A binder for this site on a UspA domain-containing protein, from an unclassified alphaproteobacterium, faces a mixed chemical problem. Aromatic and aliphatic side chains lie along a helix and its neighbouring strand, with acids and bases all around. The binder has to cover the greasy parts without burying charges that have no partner.

Target sequence: MTGDVNFPLFMVCIDSQQHESAAISYACQHALASGGRIGLFQTMELDEFQNWATVEDKMKQELREAGEKELWHIAGHIKETYNLIPEFYIEEGMPLDALIRLSAQENLFEIIVSCEKSDLPDYMDVKKVRKLLAPIVFTPEKTI

Starting minibinder, 81 residues: MSEELRRALEELEEAYADAQELYDYAMEILRLWVELERAGSPEAKRARKQFIMLARMFLRQMRRFERAFERFIEELEREAR

The two are predicted to dock like this:
């Protein structure tokens, strides 16, 4: 059976403020070896066409723009380097809550988090990690 | 040139470059989608979904570019007294 529904998904949790090249390289190499897929995961506010009257709304839009730029920059790099097309997983709320939902809905094989991620502690709540239906991997940064 | 005008120009140039890069990538995905549809590939659905997301991101980048251009014009007007 060779349908897309059973292809393993390797989910890289993206830091909107830092480059995560070791996590991306790990995920892409394993996806290539298995015939799997790459997901790029980020949490953001997803409201469209917000009223720009408040400072808080403007800040949320600027954060969204920065996060989206990171996603399509990384996606372009992955396509150029590995000839893979990543899928975007943009969710609201706390990251582990979103990943728990996604692990129940997707053929999620592995969640990859860089040890250099600026919000790393948000991914280490043991009570929530126990609820994941896929393993979580923490990759150390290997500098070139 | 004032520091404020120079910063406004830099932000305008960055916004344009970002919008152009995103457009180019989105069009690559559009072409891939067309090729996958011709081949009857099950991956065509993923390429279409990805293109729609990129297109929405591009529309946001165009609004950012518009704002940056407005700010640049405002700084030019301040210096043109």
């Amino acid at each position: 059976m060779t349908g897309d529904v059973n292809f393993p998904l390797f989910m890289v949790c993206i830091d909107s403020q830092q480059h995560e090249s070791a996590a991306i390289s790990y995920a892409c190499q394993h996806a290539l070896a298995s015939g799997g897929r790459i997901g790029l995961f980020q949490t953001m506010e997803l409201d469209e066409f917000q009223n720009w009257a408040t400072v808080e709304d403007k800040m949320k839009q600027e954060l969204r723009e920065a996060g989206e730029k990171e996603l399509w920059h990384i996606a372009g790099h992955i396509k150029e380097t590995y000839n893979l097309i990543p899928e975007f997983y943009i969710e609201e709320g706390m990251p582990l809550d979103a990943l728990i939902r996604l692990s129940a809905q997707e053929n999620l094989f592995e969640i990859i988090v860089s040890c250099e991620k600026s919000d790393l502690p948000d991914y280490m709540d043991v009570k929530k990690v126990r609820k994941l239906l896929a393993p979580i991997v923490f990759t150390p940064e290997k500098t070139i | 040139m004032s520091e404020e005008l120079r910063r406004a120009l830099e932000e305008l140039e960055e916004a344009y470059a970002d919008a152009q890069e995103l457009y180019d990538y989105a069009m690559e995905i559009l072409r891939l989608w067309v090729e996958l549809e011709r081949a009857g590939s099950p991956e065509a659905k993923r390429a279409r979904k990805q293109f729609i997301m990129l297109a929405r991101m591009f529309l946001r980048q165009m609004r950012r570019f518009e704002r940056a251009f407005e700010r640049f014009i405002e700084e030019l007007e301040r210096e043109a007294r």

The binder's first helix lies along target Lys69, Trp72 and Lys79, while its second reaches from target Glu87 and Phe88 across to Glu65 and Glu68. None of these binders has been made or tested, so every structure and binding effect is a prediction. Each trial mutates the parent sequence, meaning the best design so far, and is compared with it.

## Trial 1: Along the second helix

In this binder, Glu43→Arg/Met53→Gln/Arg64→Trp is predicted to reduce binding sharply. In the parent sequence, Glu43 grazes target Asp4, Met53 rests on target Phe88 and Ile90, and Arg64 lies against target Glu65. The variant cannot be placed reliably on the target, so contacts do not explain the loss.

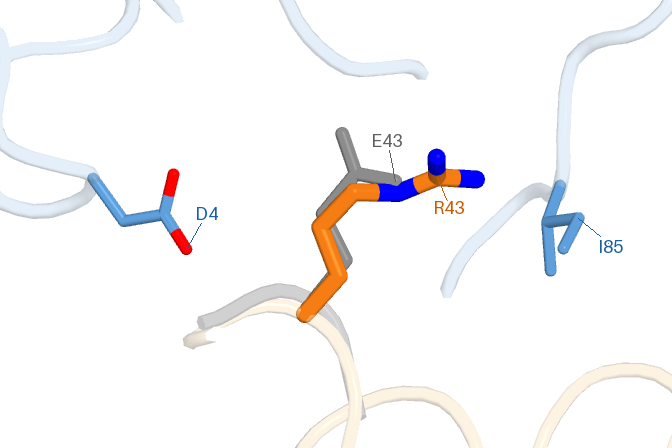
Glu43→Arg near target Asp4 and Ile85, overlaid on the parent's pose, with the old side chain gray, the new one orange and target residues blue. Dashes in these pictures mark polar contacts in a single prediction; the discussion ignores those that don't recur across predictions.

## Trial 2: Three charges made neutral

Should Glu14→Gln/Glu43→Tyr/Arg60→Asn be adopted, the target is expected to be held far more weakly. Binder Glu14 and Arg60 form salt bridges with target Lys69 and Glu68, respectively. No dependable pose emerges, but neutral amides are plausibly poor substitutes in those charge pairs.

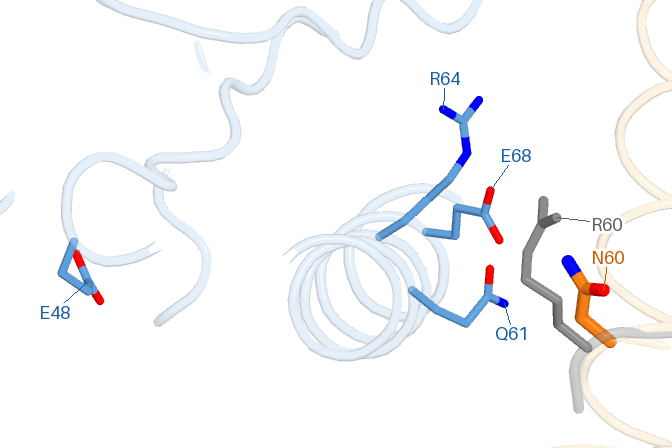
Arg60→Asn with target Glu48, Gln61, Arg64 and Glu68.

## Trial 3: Arginines to acids

If Glu43→Leu/Arg60→Asp/Arg64→Glu is engineered into this binder, the target is predicted to find it a much looser partner. The replaced arginines face target Glu68 and Glu65. Acids there may be repelled, though the variant's placement is too uncertain to show it.

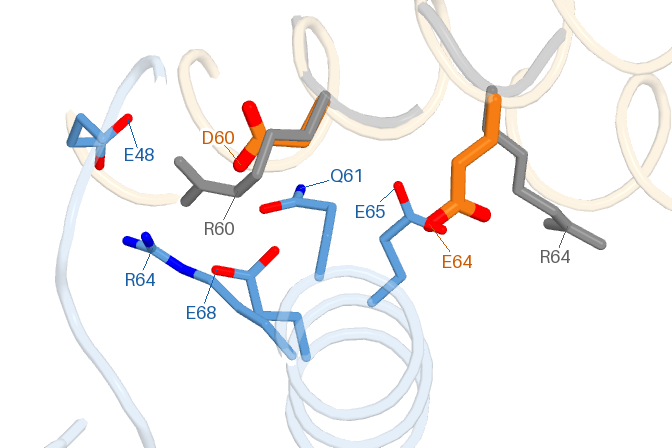
Arg60→Asp/Arg64→Glu overlaid on the parent's pose, near target Glu48, Arg64, Glu65 and Glu68.

## Trial 4: Facing the strand

Leu32→Val/Gln50→Glu/Leu54→Ile greatly reduces modelled binding. Binder Leu32 and Leu54 sit against target Ile85 and Phe88, and binder Gln50 hydrogen-bonds to the backbone of target Pro86. The new contacts are unresolved, but glutamate lacks glutamine's hydrogen-bond donor, and β-branched side chains may fit differently from leucine.

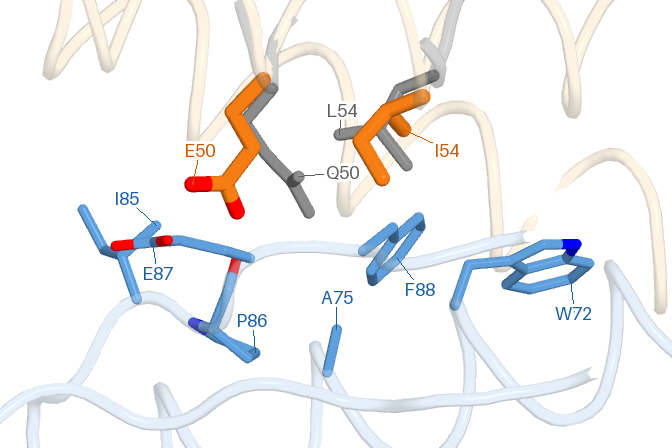
Gln50→Glu/Leu54→Ile overlaid on the parent's pose, beside target Ile85, Pro86 and Phe88.

## Trial 5: The middle of the first helix

Should Leu22→Glu/Tyr25→Ile/Pro42→Asp be adopted, the predicted hold on the target becomes far weaker. Binder Leu22 leans on target Trp72, and Tyr25 covers target Ala75, Gly76 and Lys79, while binder Pro42 has no steady partner. No clear pose results, but charging a hydrophobic contact and removing a broad ring could both be costly.

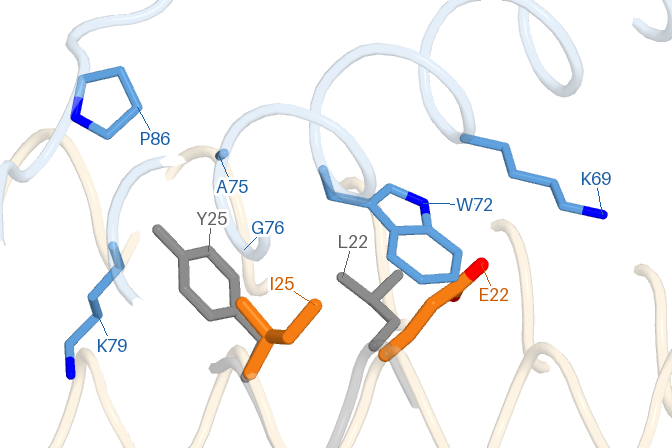
Leu22→Glu/Tyr25→Ile overlaid on the parent's pose, with target Trp72, Ala75, Gly76 and Lys79.

## Trial 6: Hydrophobic shapes

With Glu21→Leu/Met53→Phe/Leu54→Val built in, the binder is computed to be a far looser partner. Leu21 still touches target Trp72 but loses the hydrogen bond to His73. Binder Val54 stays on target Phe88, whereas Phe53 only brushes that ring and gives up target Ile90. Binder Gln50 also loses its backbone bond, and new hydrogen bonds from binder Asp18 and Tyr25 apparently do not compensate.

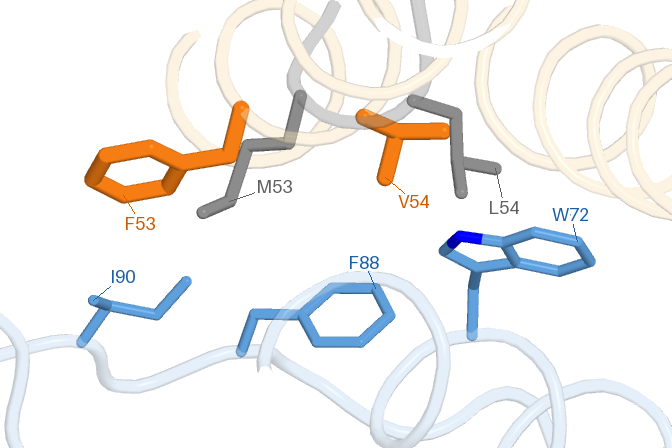
Met53→Phe/Leu54→Val with target Trp72, Phe88 and Ile90.

## Trial 7: An amide, a thioether and an indole

In this binder, Met53→Gln/Gln61→Met/Arg64→Trp is predicted to boost binding. Where the binder's arginine met only target Glu65, Trp64 spreads over target Trp52, Gln61, Glu62 and Glu65, hydrogen-bonding to the last. Binder Gln53 leaves target Ile90 but stays against Phe88 and bonds to its backbone, while Met61 just grazes target Glu65 and Trp72. The pose shifts, and binder Glu28 loses its salt bridge to target Lys79.

The broad indole and the backbone bond look helpful, yet both mutations also appear in trial 1, so their value seems to depend on context. This variant becomes the parent sequence.

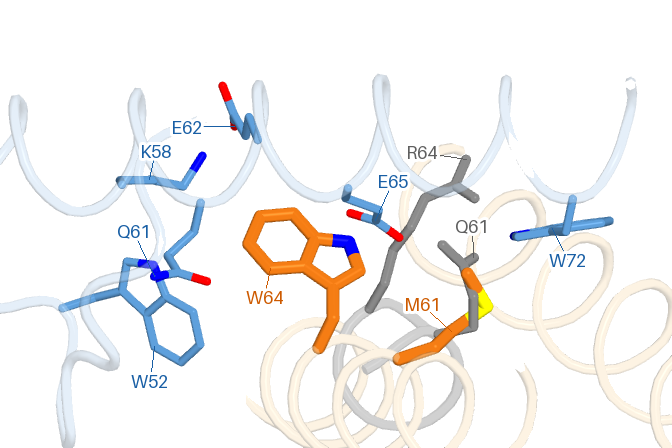
Gln61→Met/Arg64→Trp with target Trp52, Gln61, Glu62, Glu65 and Trp72.

## Trial 8: Positions 50, 61 and 67

Should Gln50→Leu/Met61→Val/Arg67→Lys be adopted, the target is expected to be held much more weakly. Binder Leu50 touches target Phe88 but cannot make glutamine's hydrogen bond to the Pro86 backbone, a likely contributor to the loss. Binder Val61 finds no lasting contact, while Lys67 keeps the arginine's place against target Trp52.

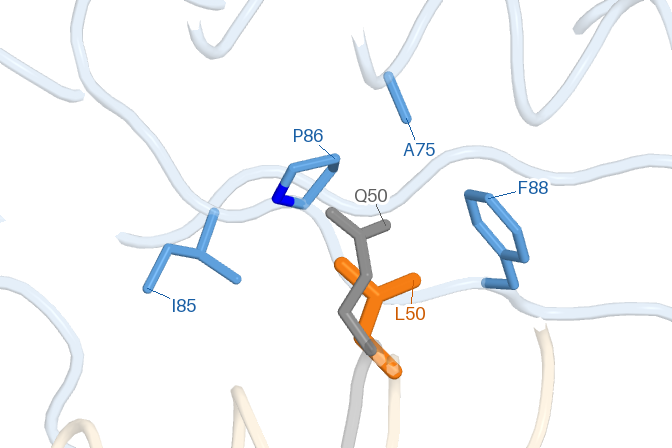
Gln50→Leu with target Ala75, Ile85, Pro86 and Phe88.

## Trial 9: Two bases and a leucine

If Leu32→Val/Lys49→Ala/Arg60→Tyr is introduced, the target is predicted to find the binder a far looser partner. In the parent sequence, Lys49 pairs with target Glu87, Arg60 with target Glu48 and Glu68, and Leu32 meets target Lys79 and Ile85. The variant has no trustworthy pose, perhaps because those salt bridges can no longer form.

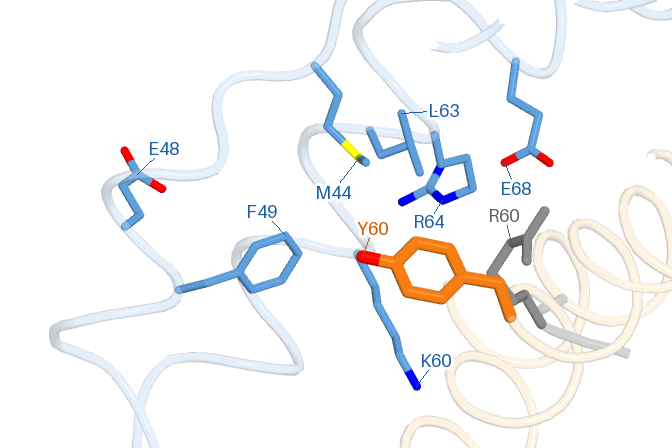
Arg60→Tyr with target Glu48, Phe49, Arg64 and Glu68.

## Trial 10: Two reversions and an alanine

Lys49→Ala/Gln53→Met/Trp64→Arg cuts predicted binding heavily. Binder Ala49 loses the salt bridge to target Glu87, and Met53 regains target Ile90 but forfeits the backbone bond to Phe88. Binder Arg64 only skims target Glu65, and the pose shifts again. This fits useful roles for all three parent residues without separating them.

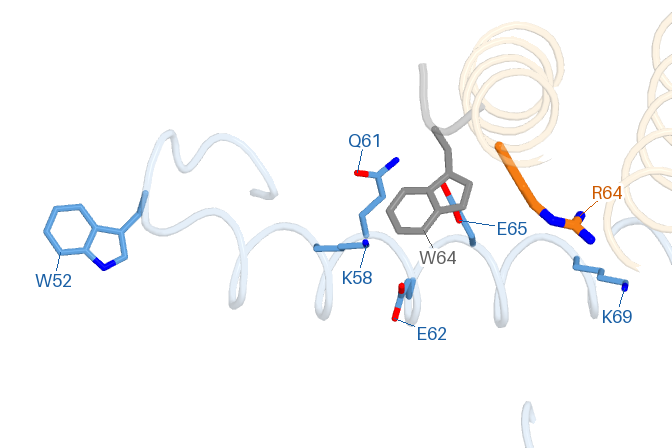
Trp64→Arg with target Trp52, Gln61, Glu62 and Glu65.

## Trial 11: Changing sizes

Should Leu22→Met/Leu32→Phe/Arg60→Ser be adopted, the computed grip on the target is far weaker. The binder's Leu22 normally meets target Trp72, and its Leu32 meets target Lys79 and Ile85. The replacements cannot be placed with confidence, although serine is probably too short, as well as uncharged, to engage target Glu48 and Glu68.

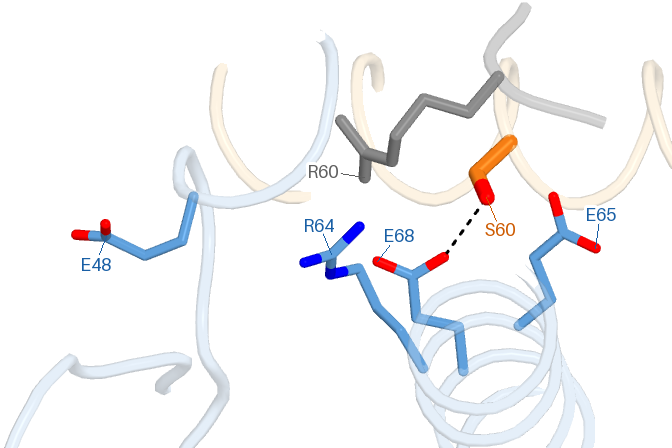
Arg60→Ser with target Glu48, Arg64, Glu65 and Glu68.

## Trial 12: Early in the second helix

Engineering in Lys45→Ala/Lys49→Arg/Gln50→Tyr is expected to make the binder a much looser partner. Binder Lys45 has no steady contact to lose, and Arg49 preserves the charge facing target Glu87. Suspicion therefore falls on a bulky tyrosine replacing the amide at target Pro86, but there is no reliable pose to confirm it.

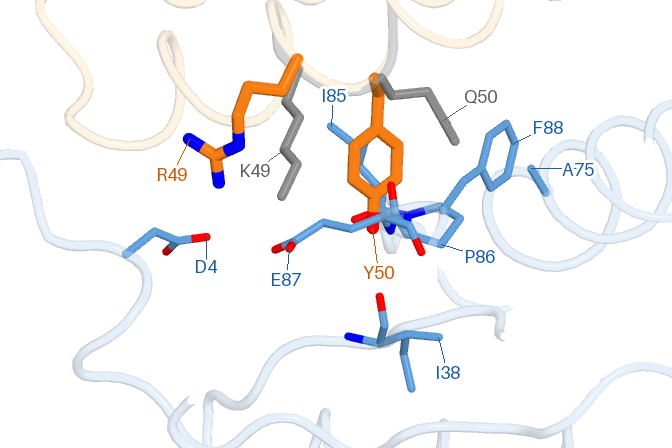
Lys49→Arg/Gln50→Tyr overlaid on the parent's pose, beside target Ile85, Pro86, Glu87 and Phe88.

## Trial 13: Two acids and a tyrosine

In this binder, Glu21→Asp/Arg60→Glu/Arg63→Tyr is predicted to reduce binding. The shorter Asp21 keeps target Trp72 but loses the hydrogen bond to His73. Binder Tyr63 trades a salt bridge with target Glu48 for contact with Trp52. Binder Glu60 sits near the like charge of target Glu68 but pairs with target Arg64, which may cushion the loss.

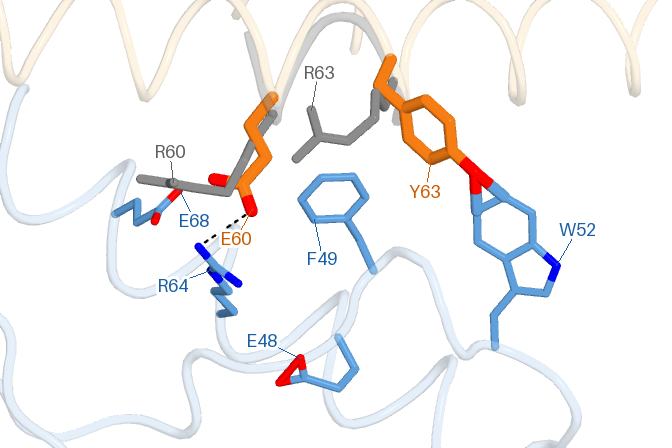
Arg60→Glu/Arg63→Tyr with target Glu48, Trp52, Arg64 and Glu68.

## Trial 14: Either side of the turn

Should Leu32→Ile/Glu43→Arg/Arg46→Met be adopted, the target is predicted to be held more tightly. Binder Glu43 has no steady partner, whereas Arg43 lies against target Phe7 and hydrogen-bonds to the backbone of Gly35 and Gly36. Binder Met46 gives up a salt bridge with target Asp4 to settle against Phe7 and Arg37, where an uncharged chain may be more comfortable than arginine.

Binder Ile32 keeps target Lys79 and Ile85, and binder Ile29, Pro42 and Lys49 gain contacts with target Ile85, Phe7 and Tyr89, respectively. The three mutations share the credit and join the parent sequence.

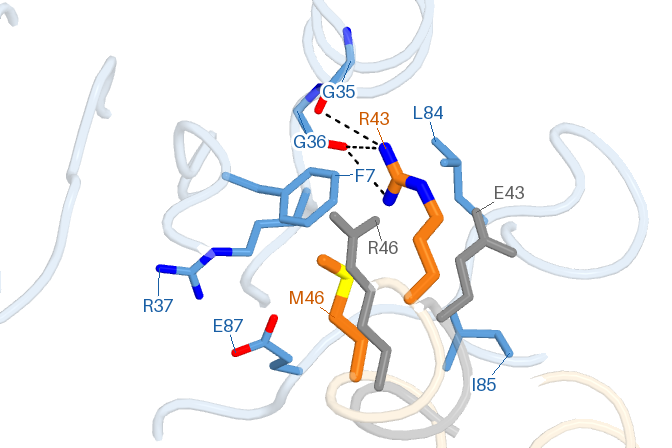
Glu43→Arg/Arg46→Met with target Phe7, Gly35, Gly36 and Arg37.

## Trial 15: Along the target's helix

If Glu21→Lys/Met61→Glu/Trp64→Thr is engineered in, the target is expected to find the binder a far looser partner. Binder Glu21 and Met61 both touch target Trp72 in the parent sequence, and Trp64 covers target Gln61 and Glu62. The new pose is uncertain, but added charge at position 61 and lost surface at position 64 could each hurt, as could the charge reversal beside target His73.

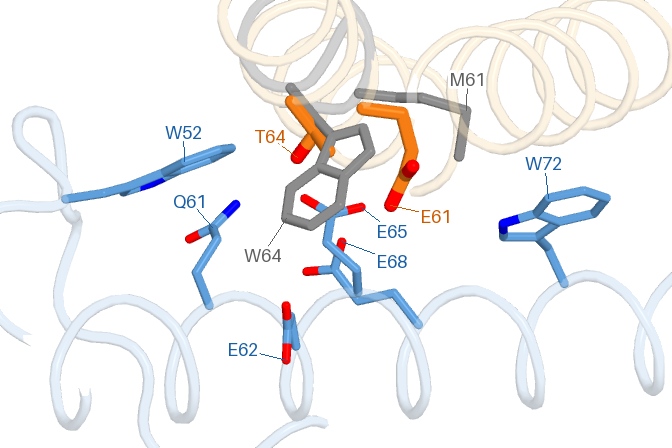
Met61→Glu/Trp64→Thr overlaid on the parent's pose, with target Gln61, Glu62, Glu65 and Trp72.

## Trial 16: A more negative second helix

Ala47→Asp/Arg60→Phe/Arg63→Gln lowers modelled binding steeply. Binder Ala47 only brushes target Ile85, and binder Arg63 now lacks a steady partner. Losing the binder's salt bridges from Arg60 to target Glu48 and Glu68 is a plausible cause, though the variant has no settled placement.

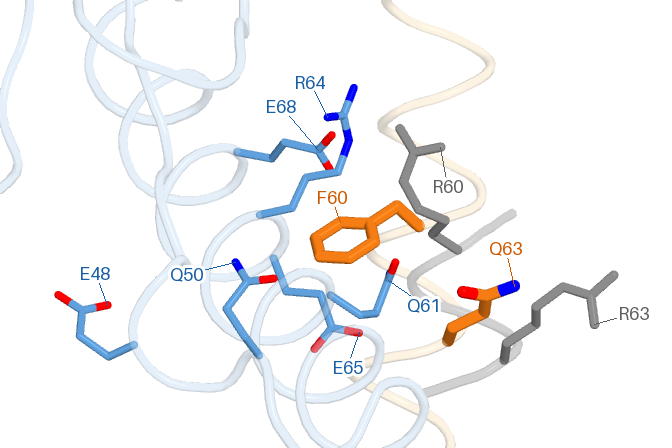
Arg60→Phe/Arg63→Gln with target Glu48, Gln50, Arg64 and Glu68.

## Trial 17: Opposite charge reversals

Should Glu21→Lys/Ile32→Val/Arg60→Glu be adopted, the target is predicted to be held far more weakly. Binder Lys21 keeps target Trp72 but loses His73, and the smaller Val32 keeps target Ile85 but loses Lys79. Binder Glu60 hydrogen-bonds to target Gln61 and sits near Glu65, this time with no salt bridge to offset the likely repulsion.

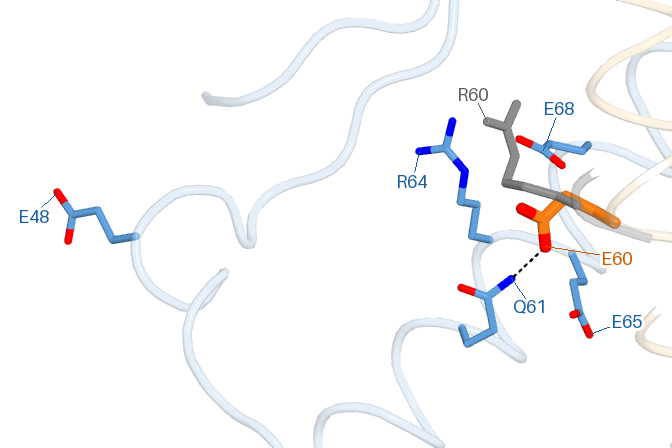
Arg60→Glu with target Gln61, Arg64, Glu65 and Glu68.

## Trial 18: Positions 21, 22 and 25

With Glu21→Ala/Leu22→Gln/Tyr25→Arg in place, the binder is computed to be a much looser partner. The parent residues cover target Trp72, Ala75 and Gly76, and hydrogen-bond to target His73 and the Ala75 backbone. No convincing pose remains, perhaps because this whole patch changes at once.

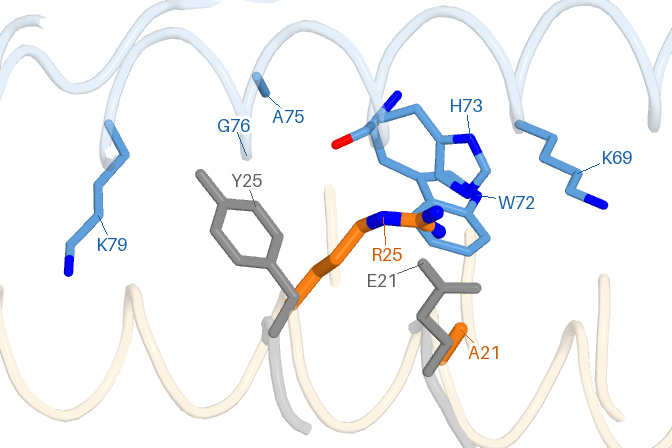
Glu21→Ala/Tyr25→Arg overlaid on the parent's pose, with target Trp72, His73, Ala75 and Gly76.

## What this target wants

The best design comes from trial 14 and carries Leu32→Ile/Glu43→Arg/Arg46→Met/Met53→Gln/Gln61→Met/Arg64→Trp. It is predicted to bind far better than the starting design, and its interface is modelled with confidence.

Final sequence: MSEELRRALEELEEAYADAQELYDYAMEILRIWVELERAGSPRAKMARKQFIQLARMFLRMMRWFERAFERFIEELEREAR

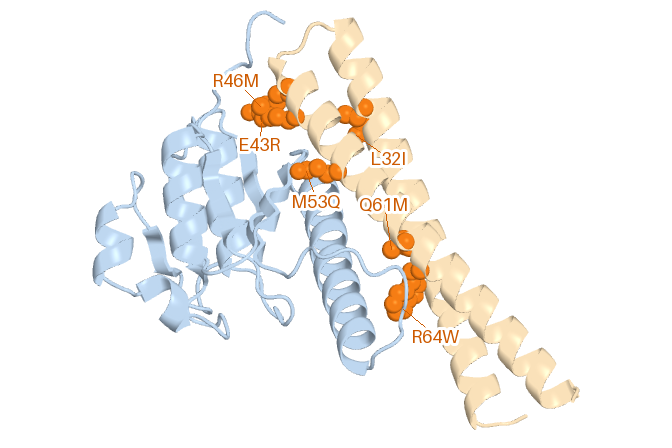
The final complex, with the target pale blue, the binder pale orange and side chains that differ from the start as orange spheres.

This design contains all three mutations that fare so poorly in trial 1, a reminder that a side chain's worth depends on its neighbours. No mutation is tried alone, so preferences at single positions are inferences.

On the binder's first helix, the predictions favor Glu21 bonding to target His73, Leu22 against target Trp72, and the Tyr25 ring over the target's small Ala75 and Gly76. Leucine or isoleucine at position 32 suits target Lys79 and Ile85.

On the second helix, they favor side chains that hydrogen-bond to the target's backbone: Arg43 to Gly35 and Gly36, Gln50 to Pro86, and Gln53 to Phe88. Nonpolar surface accompanies these, with binder Met46 on target Phe7, Leu54 and Met57 on target Phe88, Met61 on target Trp72, and a broad Trp64 over target Gln61 and Glu62. Positive charges complete the interface, with binder Lys49 facing target Glu87 and Arg60 facing target Glu48 and Glu68.

The predictions argue against replacing binder Glu21, Leu22, Tyr25, Gln50 or Arg60, since every variant that does so falls behind its parent. They also disfavor combinations that put valine at binder position 32, β-branched residues at 54, or acids at 60, 61 and 64, close to the target's own glutamates.